User: The target is Ycf54-like protein: MESWALTTPPIDIVNQYLFFIKRKTNYMATYYYALASQKFLLEEEPFEEVLKERRRDYGEKNKEIDFWQVIQPAFLNAPELAEAKAKAPEKNVAIVSTNKSFIVWVKLRLEYVLTGEFEAPSDAIPDPLASLD
The starting nanobody, numbered sequentially like the target, is: QVQLQESGGGLVQAGGSLRLSCAASGSTVSIYIMGWYRQAPGKLRELVAAIRSDGYTAYADSVKGRFTISRDNAKNTVYLQMNSLKAEDTAVYYCNAMPPRGAPGPEYWGQGTQVTVSS

Backbone model:
């Protein structure tokens, strides 16, 4: 039993509280995506170089990464994304982000991508970044 | 090389209007994706509006219906018409030129113009 003489909580309790807050703030979010064929995004456009440079810039500014590339994204199998899946090429890849402005930027840059959004985690999409590849 | 110079910012009362201009020099920007971004103190820079060479436009949800982006390629200039201004629109507004798909090269940014909306 901790002493009432201490004005600050033990470090374990503080760390557990911070871990709980971090997990709670990441529990449900809206994810935005830009979807294209693997041939277009990985071979014809050097977009991997664009993402590499953006990751480097985030690192220099000590920003948490909020964008990802997902080959064969599992979220397309969710029932709410059936229309997007029907329009998608068989060999596909998504650029996914919690930052809507970044996905708008991707659409502006690439032109011929399908964009949309979903909320995750959910029963249909337990991992927004899962790859079937 | 592209240089971008914004103008038209200033102090305006809520409900008022401003028109921002972005004059480009050094090269024609007719093939570029032109955009307006804004940044308030302590906040991340956010996209406000963009226009592609083919005329496609995109707007942030917070400004849709109130702001209109346009371009005049003959004057190498991009505009942002801002109507029904609100206090939340107060920010430094930046012009941006992004190369189109398949074109290498950097984005270009202007120095920014302050827009202040008073109540």

Expert: All structures and binding outcomes here are computational estimates, and none has been measured.

User: Would A103→N make the binder better?

Expert: Probably, yes. In CDR3, alanine only grazes target R109, whereas N103 hydrogen-bonds to it through its backbone. The gain may therefore reflect how the loop sits more than any side-chain contact. This becomes the working design.

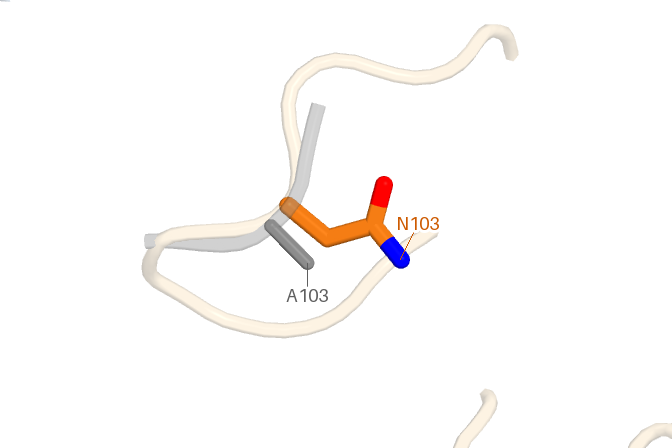
A103→N, with the old side chain gray and the new one orange; target residues, blue in close-ups, are too distant to appear here. Dashes in these pictures mark polar contacts in a single prediction; only those that persist from model to model count as bonds in the text.

User: Does R101→Q make this a better binder?

Expert: No, it is predicted to be a worse one. CDR3's R101 lies against target F40, E45 and L110, and the variant has no reliable pose. Glutamine is shorter and neutral, so it plausibly loses both reach and attraction to the acidic E45.

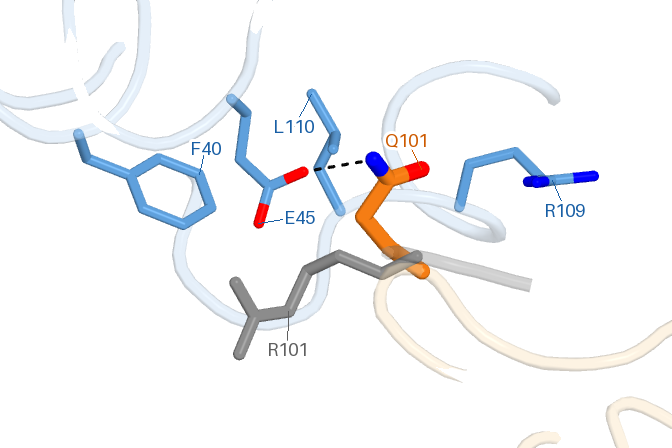
R101→Q beside target F40, E45, R109 and L110.

User: Might P99→W/R101→W/N103→S be expected to bind more poorly?

Expert: Yes, far poorer binding is expected. These CDR3 mutations replace R101 and two residues that meet target R109. Two tryptophans may crowd the loop, but the variant cannot be placed confidently, so its contacts are unknown.

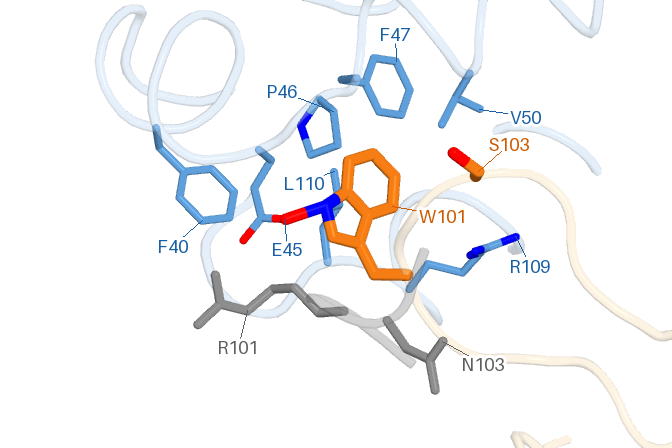
R101→W/N103→S near target F40, E45, R109 and L110.

User: Does A50→L/P99→F/E107→R leave binding intact?

Expert: No, it severely impairs predicted binding. In the working design, CDR2's A50 rests on target L108, P99 brushes target R109, and CDR3's E107 hydrogen-bonds to target W105. No dependable pose emerges, perhaps because of the added bulk or the reversed charge.

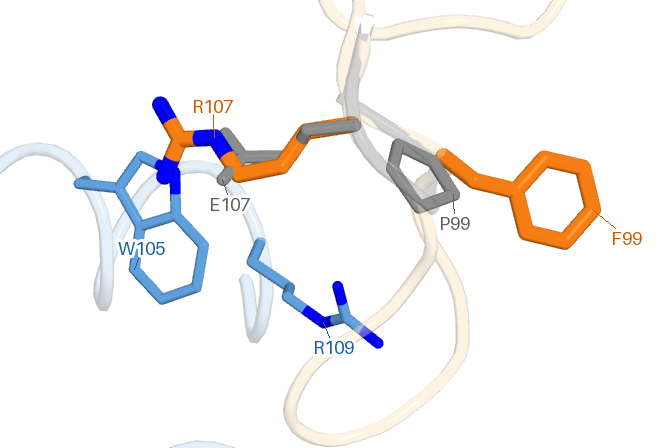
P99→F/E107→R overlaid on the working design's pose, with target W105 and R109.

User: Any binding benefit from R52→M/R101→K/G102→D?

Expert: None. It's a large predicted liability, with no trustworthy pose. CDR2 loses the arginine beside target E111, while lysine keeps the charge of R101 without its broad guanidinium tip. Aspartate also puts an acid where G102 skims target E45, which could cause repulsion.

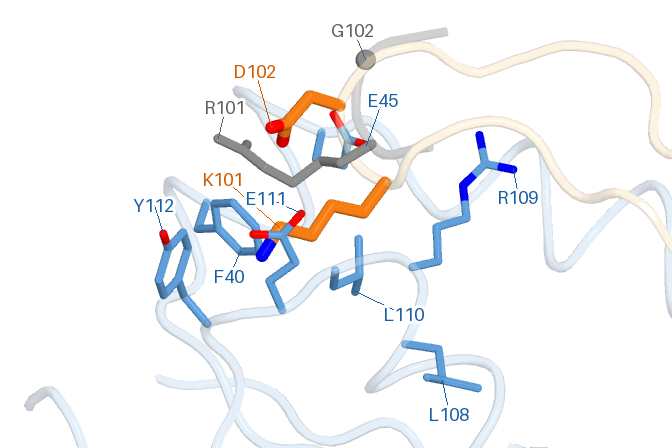
R101→K/G102→D overlaid on the working design's pose, near target F40, E45 and L110.

User: In the computational model, does A50→F/M98→I/N103→S tighten or loosen the complex?

Expert: It loosens the modelled complex greatly, leaving the pose uncertain. Phenylalanine may not fit where A50 meets target L108, and branched isoleucine may not follow CDR3's flexible M98 against target W105 and R109. Neither effect is separable from losing N103.

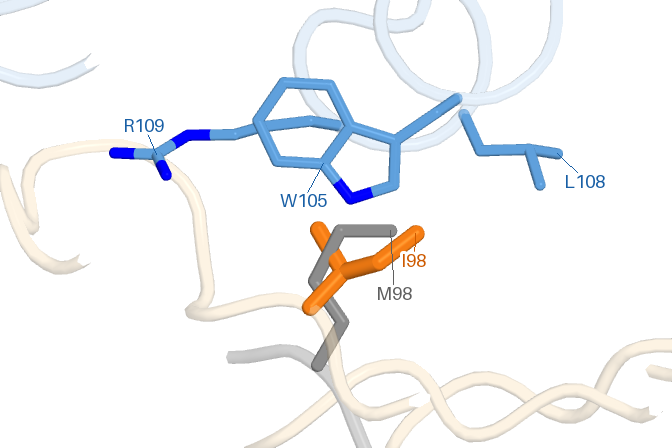
M98→I with target W105, L108 and R109.

User: Would R52→K/P99→L/E107→I make the binder better?

Expert: Probably not; it looks far worse. It shortens the side chain beside target E111, removes a loop-stiffening proline near target R109, and gives up the group that hydrogen-bonds to target W105. Without a credible pose, the main cause is unclear.

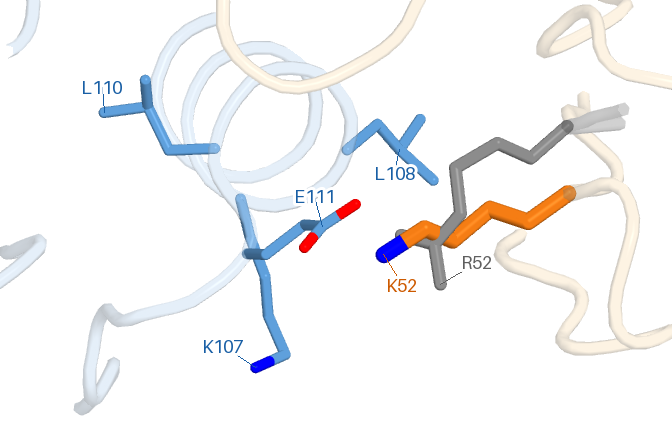
R52→K with target K107, L108, L110 and E111.

User: Does Y56→R/M98→R/R101→D make this a better binder?

Expert: No, a much worse one in the prediction, with no settled pose. Charges replace CDR2's Y56, on target L108, and M98, on target W105 and R109. The binder's R98 would face target R109 and its D101 would face target E45, so like-charge repulsion is a reasonable suspect.

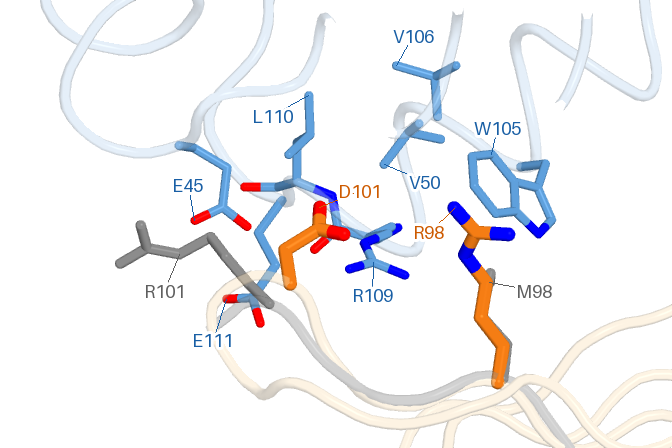
M98→R/R101→D overlaid on the working design's pose, near target E45, W105 and R109.

User: Might I33→V/A50→N/R52→F be expected to bind more poorly?

Expert: Yes, much poorer binding is expected. CDR1's I33 and CDR2's A50 both touch target L108, so trimming one and making the other polar may weaken that hydrophobic patch. Phenylalanine also removes the positive charge near target E111. The new arrangement is unresolved.

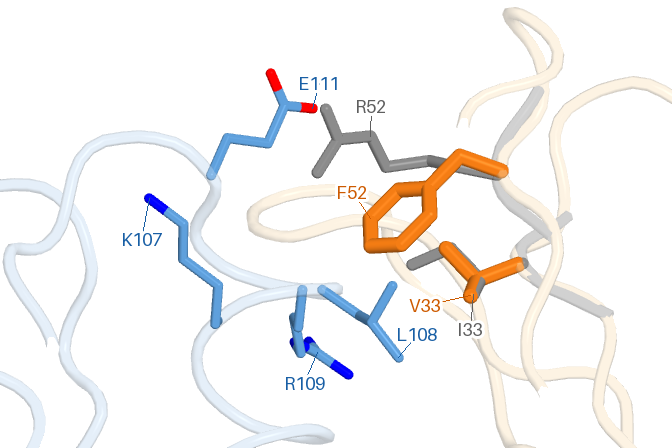
I33→V/R52→F overlaid on the working design's pose, with target K107, L108, R109 and E111.

User: Does R52→I/M98→R/P99→L leave binding intact?

Expert: No, predicted binding suffers badly, and no convincing pose remains. Target E111 loses its neighboring arginine, while another arginine replaces the methionine against target W105 and R109. Both changes seem electrostatically unfavorable, and losing P99 may also reshape CDR3.

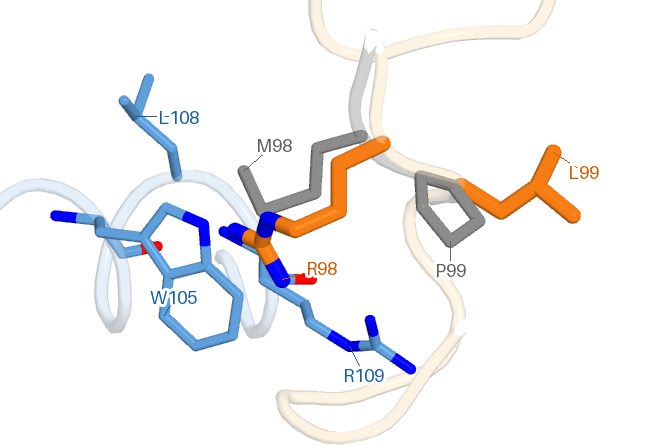
M98→R/P99→L overlaid on the working design's pose, with target W105, L108 and R109.

User: Any binding benefit from G102→S?

Expert: None. It's a major predicted liability, and the binder cannot be placed reliably. CDR3's G102 hardly touches target E45, so contacts don't explain the size of the loss. Serine may change the loop's preferred shape.

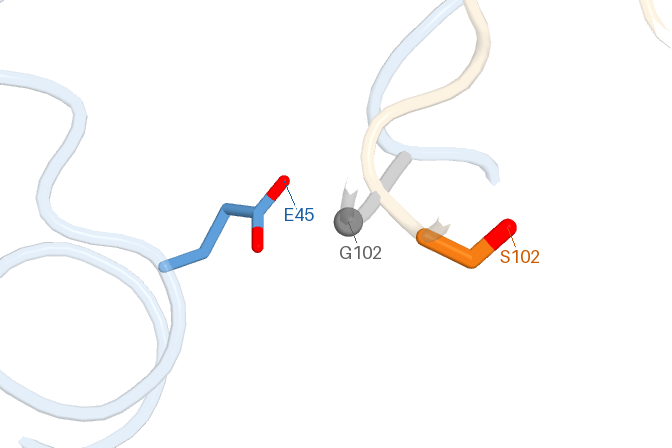
G102→S overlaid on the working design's pose, with target E45.

User: In the model, does M98→T/P100→D/R101→Y tighten or loosen the complex?

Expert: It loosens the modelled complex sharply, with no clear pose. Threonine offers target W105 less surface than methionine, and tyrosine offers target E45 no positive charge. P100 only brushes target R109 but may brace CDR3. The working design still carries just A103→N.

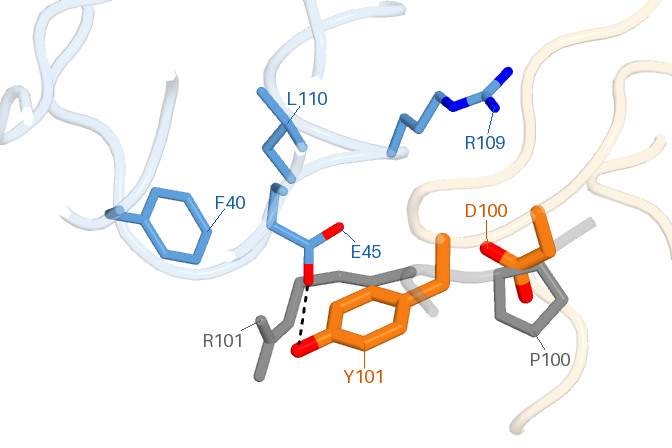
P100→D/R101→Y with target F40, E45, R109 and L110.

User: Would R101→G/G102→H/E107→W make the binder better?

Expert: Probably, yes. G101 gives up arginine's packing, but its backbone hydrogen-bonds to target R109. H102 hydrogen-bonds to target E45 and lies against E45, P46 and F47, perhaps compensating for the missing arginine. W107 trades a hydrogen bond to target W105 for packing between the two tryptophans.

Elsewhere, binder R52 gains contact with target L108 and a hydrogen bond to the backbone of target K107, though it nears that lysine's positive charge. Framework L47 loses contact with target V104. No single mutation can be credited, and all three enter the working design.

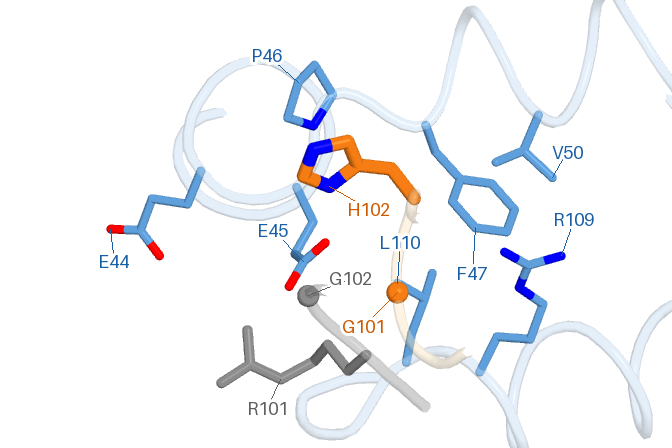
R101→G/G102→H near target E45, P46, F47 and R109.

User: Does Y56→P/G101→S/H102→Y make this a better binder?

Expert: No, a far worse one is predicted, with its pose in doubt. Proline removes the ring lying on target K107 and L108. Serine may disturb the backbone bonds to target R109, and tyrosine may not reproduce histidine's fit at target E45.

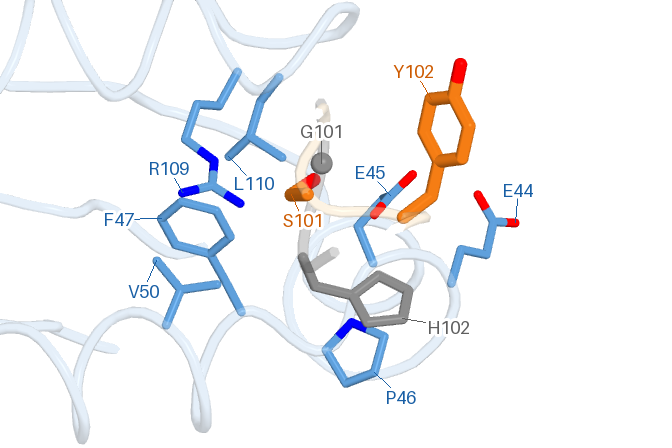
G101→S/H102→Y overlaid on the working design's pose, near target E45, P46, F47 and R109.

User: Might P104→Y be expected to bind more poorly?

Expert: Yes, poorer binding is expected. CDR3's P104 has no steady target contact, whereas tyrosine lies against target E49 and V50 and hydrogen-bonds to the V50 backbone. Those gains don't explain the decline. Losing proline's rigidity could matter, as could binder K64 approaching the like-charged target K100. The working design is unchanged.

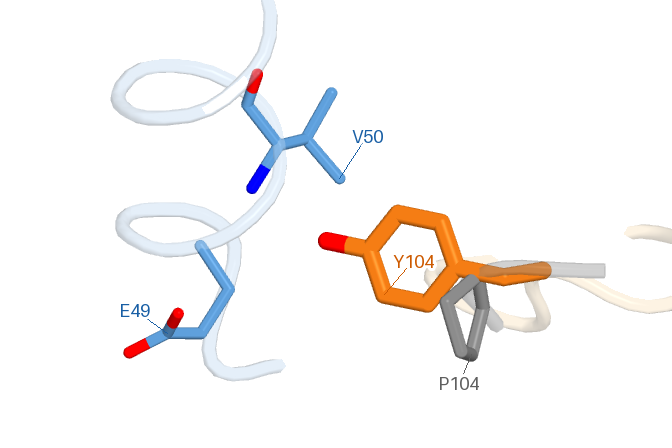
P104→Y with target E49 and V50.

User: Does P100→E leave binding intact?

Expert: No, it greatly impairs predicted binding. P100 only skims target R109, and although glutamate looks like a natural partner for arginine, no reliable pose results. This suggests that the proline matters for loop shape.

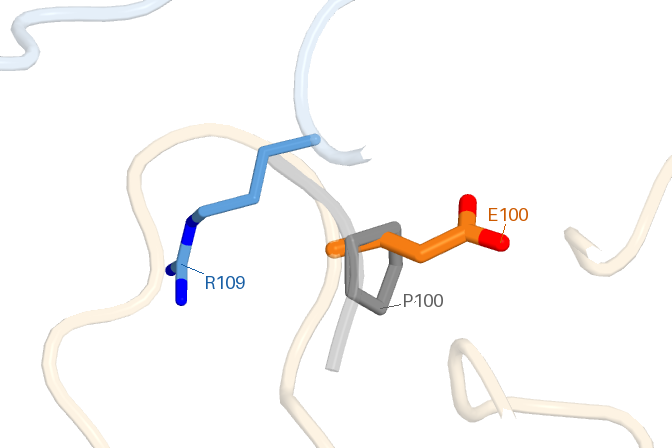
P100→E with target R109.

User: Any binding benefit from I31→S/G101→R/P104→Y?

Expert: Yes, a large predicted benefit. The restored R101 exchanges glycine's backbone bonds to target R109 for packing against target F40, E45 and L110, plus a salt bridge to E45. Y104 covers target P46, E49 and V50. CDR1 position 31 has no steady target contact before or after.

The pose also shifts. Binder L47 regains target V104 and makes a backbone hydrogen bond to target S101. Binder R52 moves its hydrogen bond from the backbone of target K107 to that of L108, escaping the nearby positive charge, while binder A50 leaves L108. Since P104→Y alone is unfavorable, its effect apparently depends on its companions, or they outweigh it. All three join the working design.

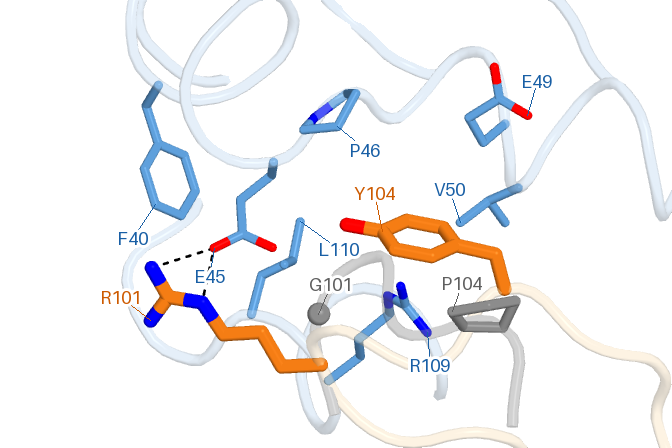
G101→R/P104→Y near target F40, E45, P46, E49, V50 and L110.

User: In the model, does R52→P/Y104→R/P106→H tighten or loosen the complex?

Expert: It loosens the modelled complex drastically, and the new contacts cannot be assigned. Proline cannot supply R52's salt bridge to target E111 or its hydrogen bond to target L108. Arginine removes the ring covering target P46, E49 and V50, and replacing P106, which grazes target E53, may relax CDR3. None is kept.

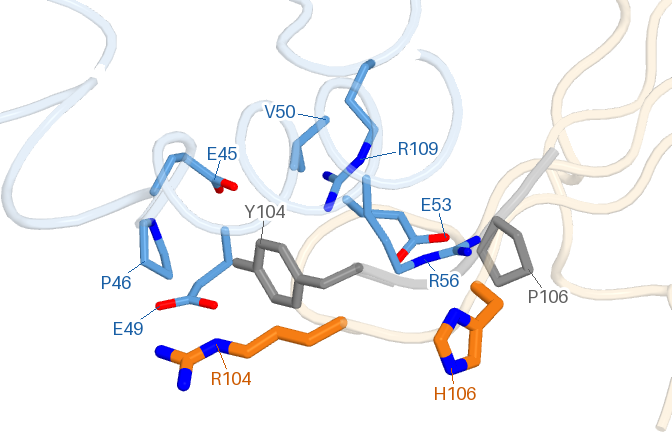
Y104→R/P106→H near target P46, E49, V50 and E53.

User: Which design is best overall?

Expert: It carries I31→S/G102→H/A103→N/P104→Y/E107→W and is predicted to bind far better than the start, with a confidently modelled interface: QVQLQESGGGLVQAGGSLRLSCAASGSTVSSYIMGWYRQAPGKLRELVAAIRSDGYTAYADSVKGRFTISRDNAKNTVYLQMNSLKAEDTAVYYCNAMPPRHNYGPWYWGQGTQVTVSS

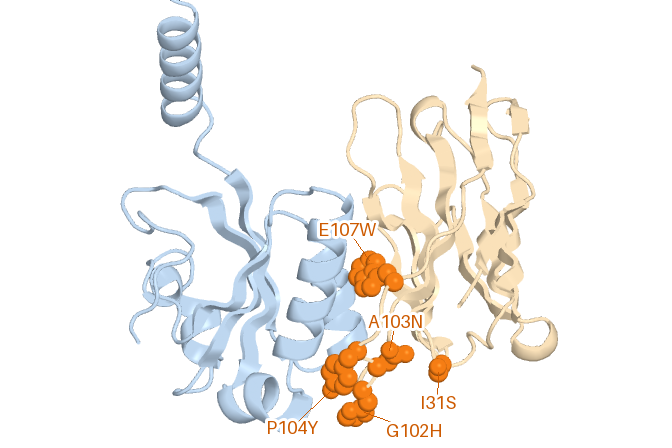
The final complex, with the target pale blue, the binder pale orange and side chains that differ from the start as orange spheres.

User: What does this target want from a binder?

Expert: The predictions favor hydrophobic and aromatic cover for the target helix bearing W105 and L108. Binder M98, P99 and W107 meet W105, binder I33 and Y56 meet L108, and framework L47 rests on nearby target V104. Target R109 takes backbone hydrogen bonds from binder P99, P100 and N103, so CDR3's shape appears important.

They also favor arginines at binder positions 52 and 101, paired with target E111 and E45 respectively. An aromatic at binder position 104 can cover target P46, E49 and V50, though tyrosine there succeeds only in combination. Binder H102 and W107 likewise arrive only in a group, and H102 is not among the final design's main contacts.

The predictions disfavor the single mutations P100→E, R101→Q and G102→S. Less certainly, because these changes come bundled with others, they argue against enlarging binder A50, replacing R52, M98 or P99, and placing acids beside target E45.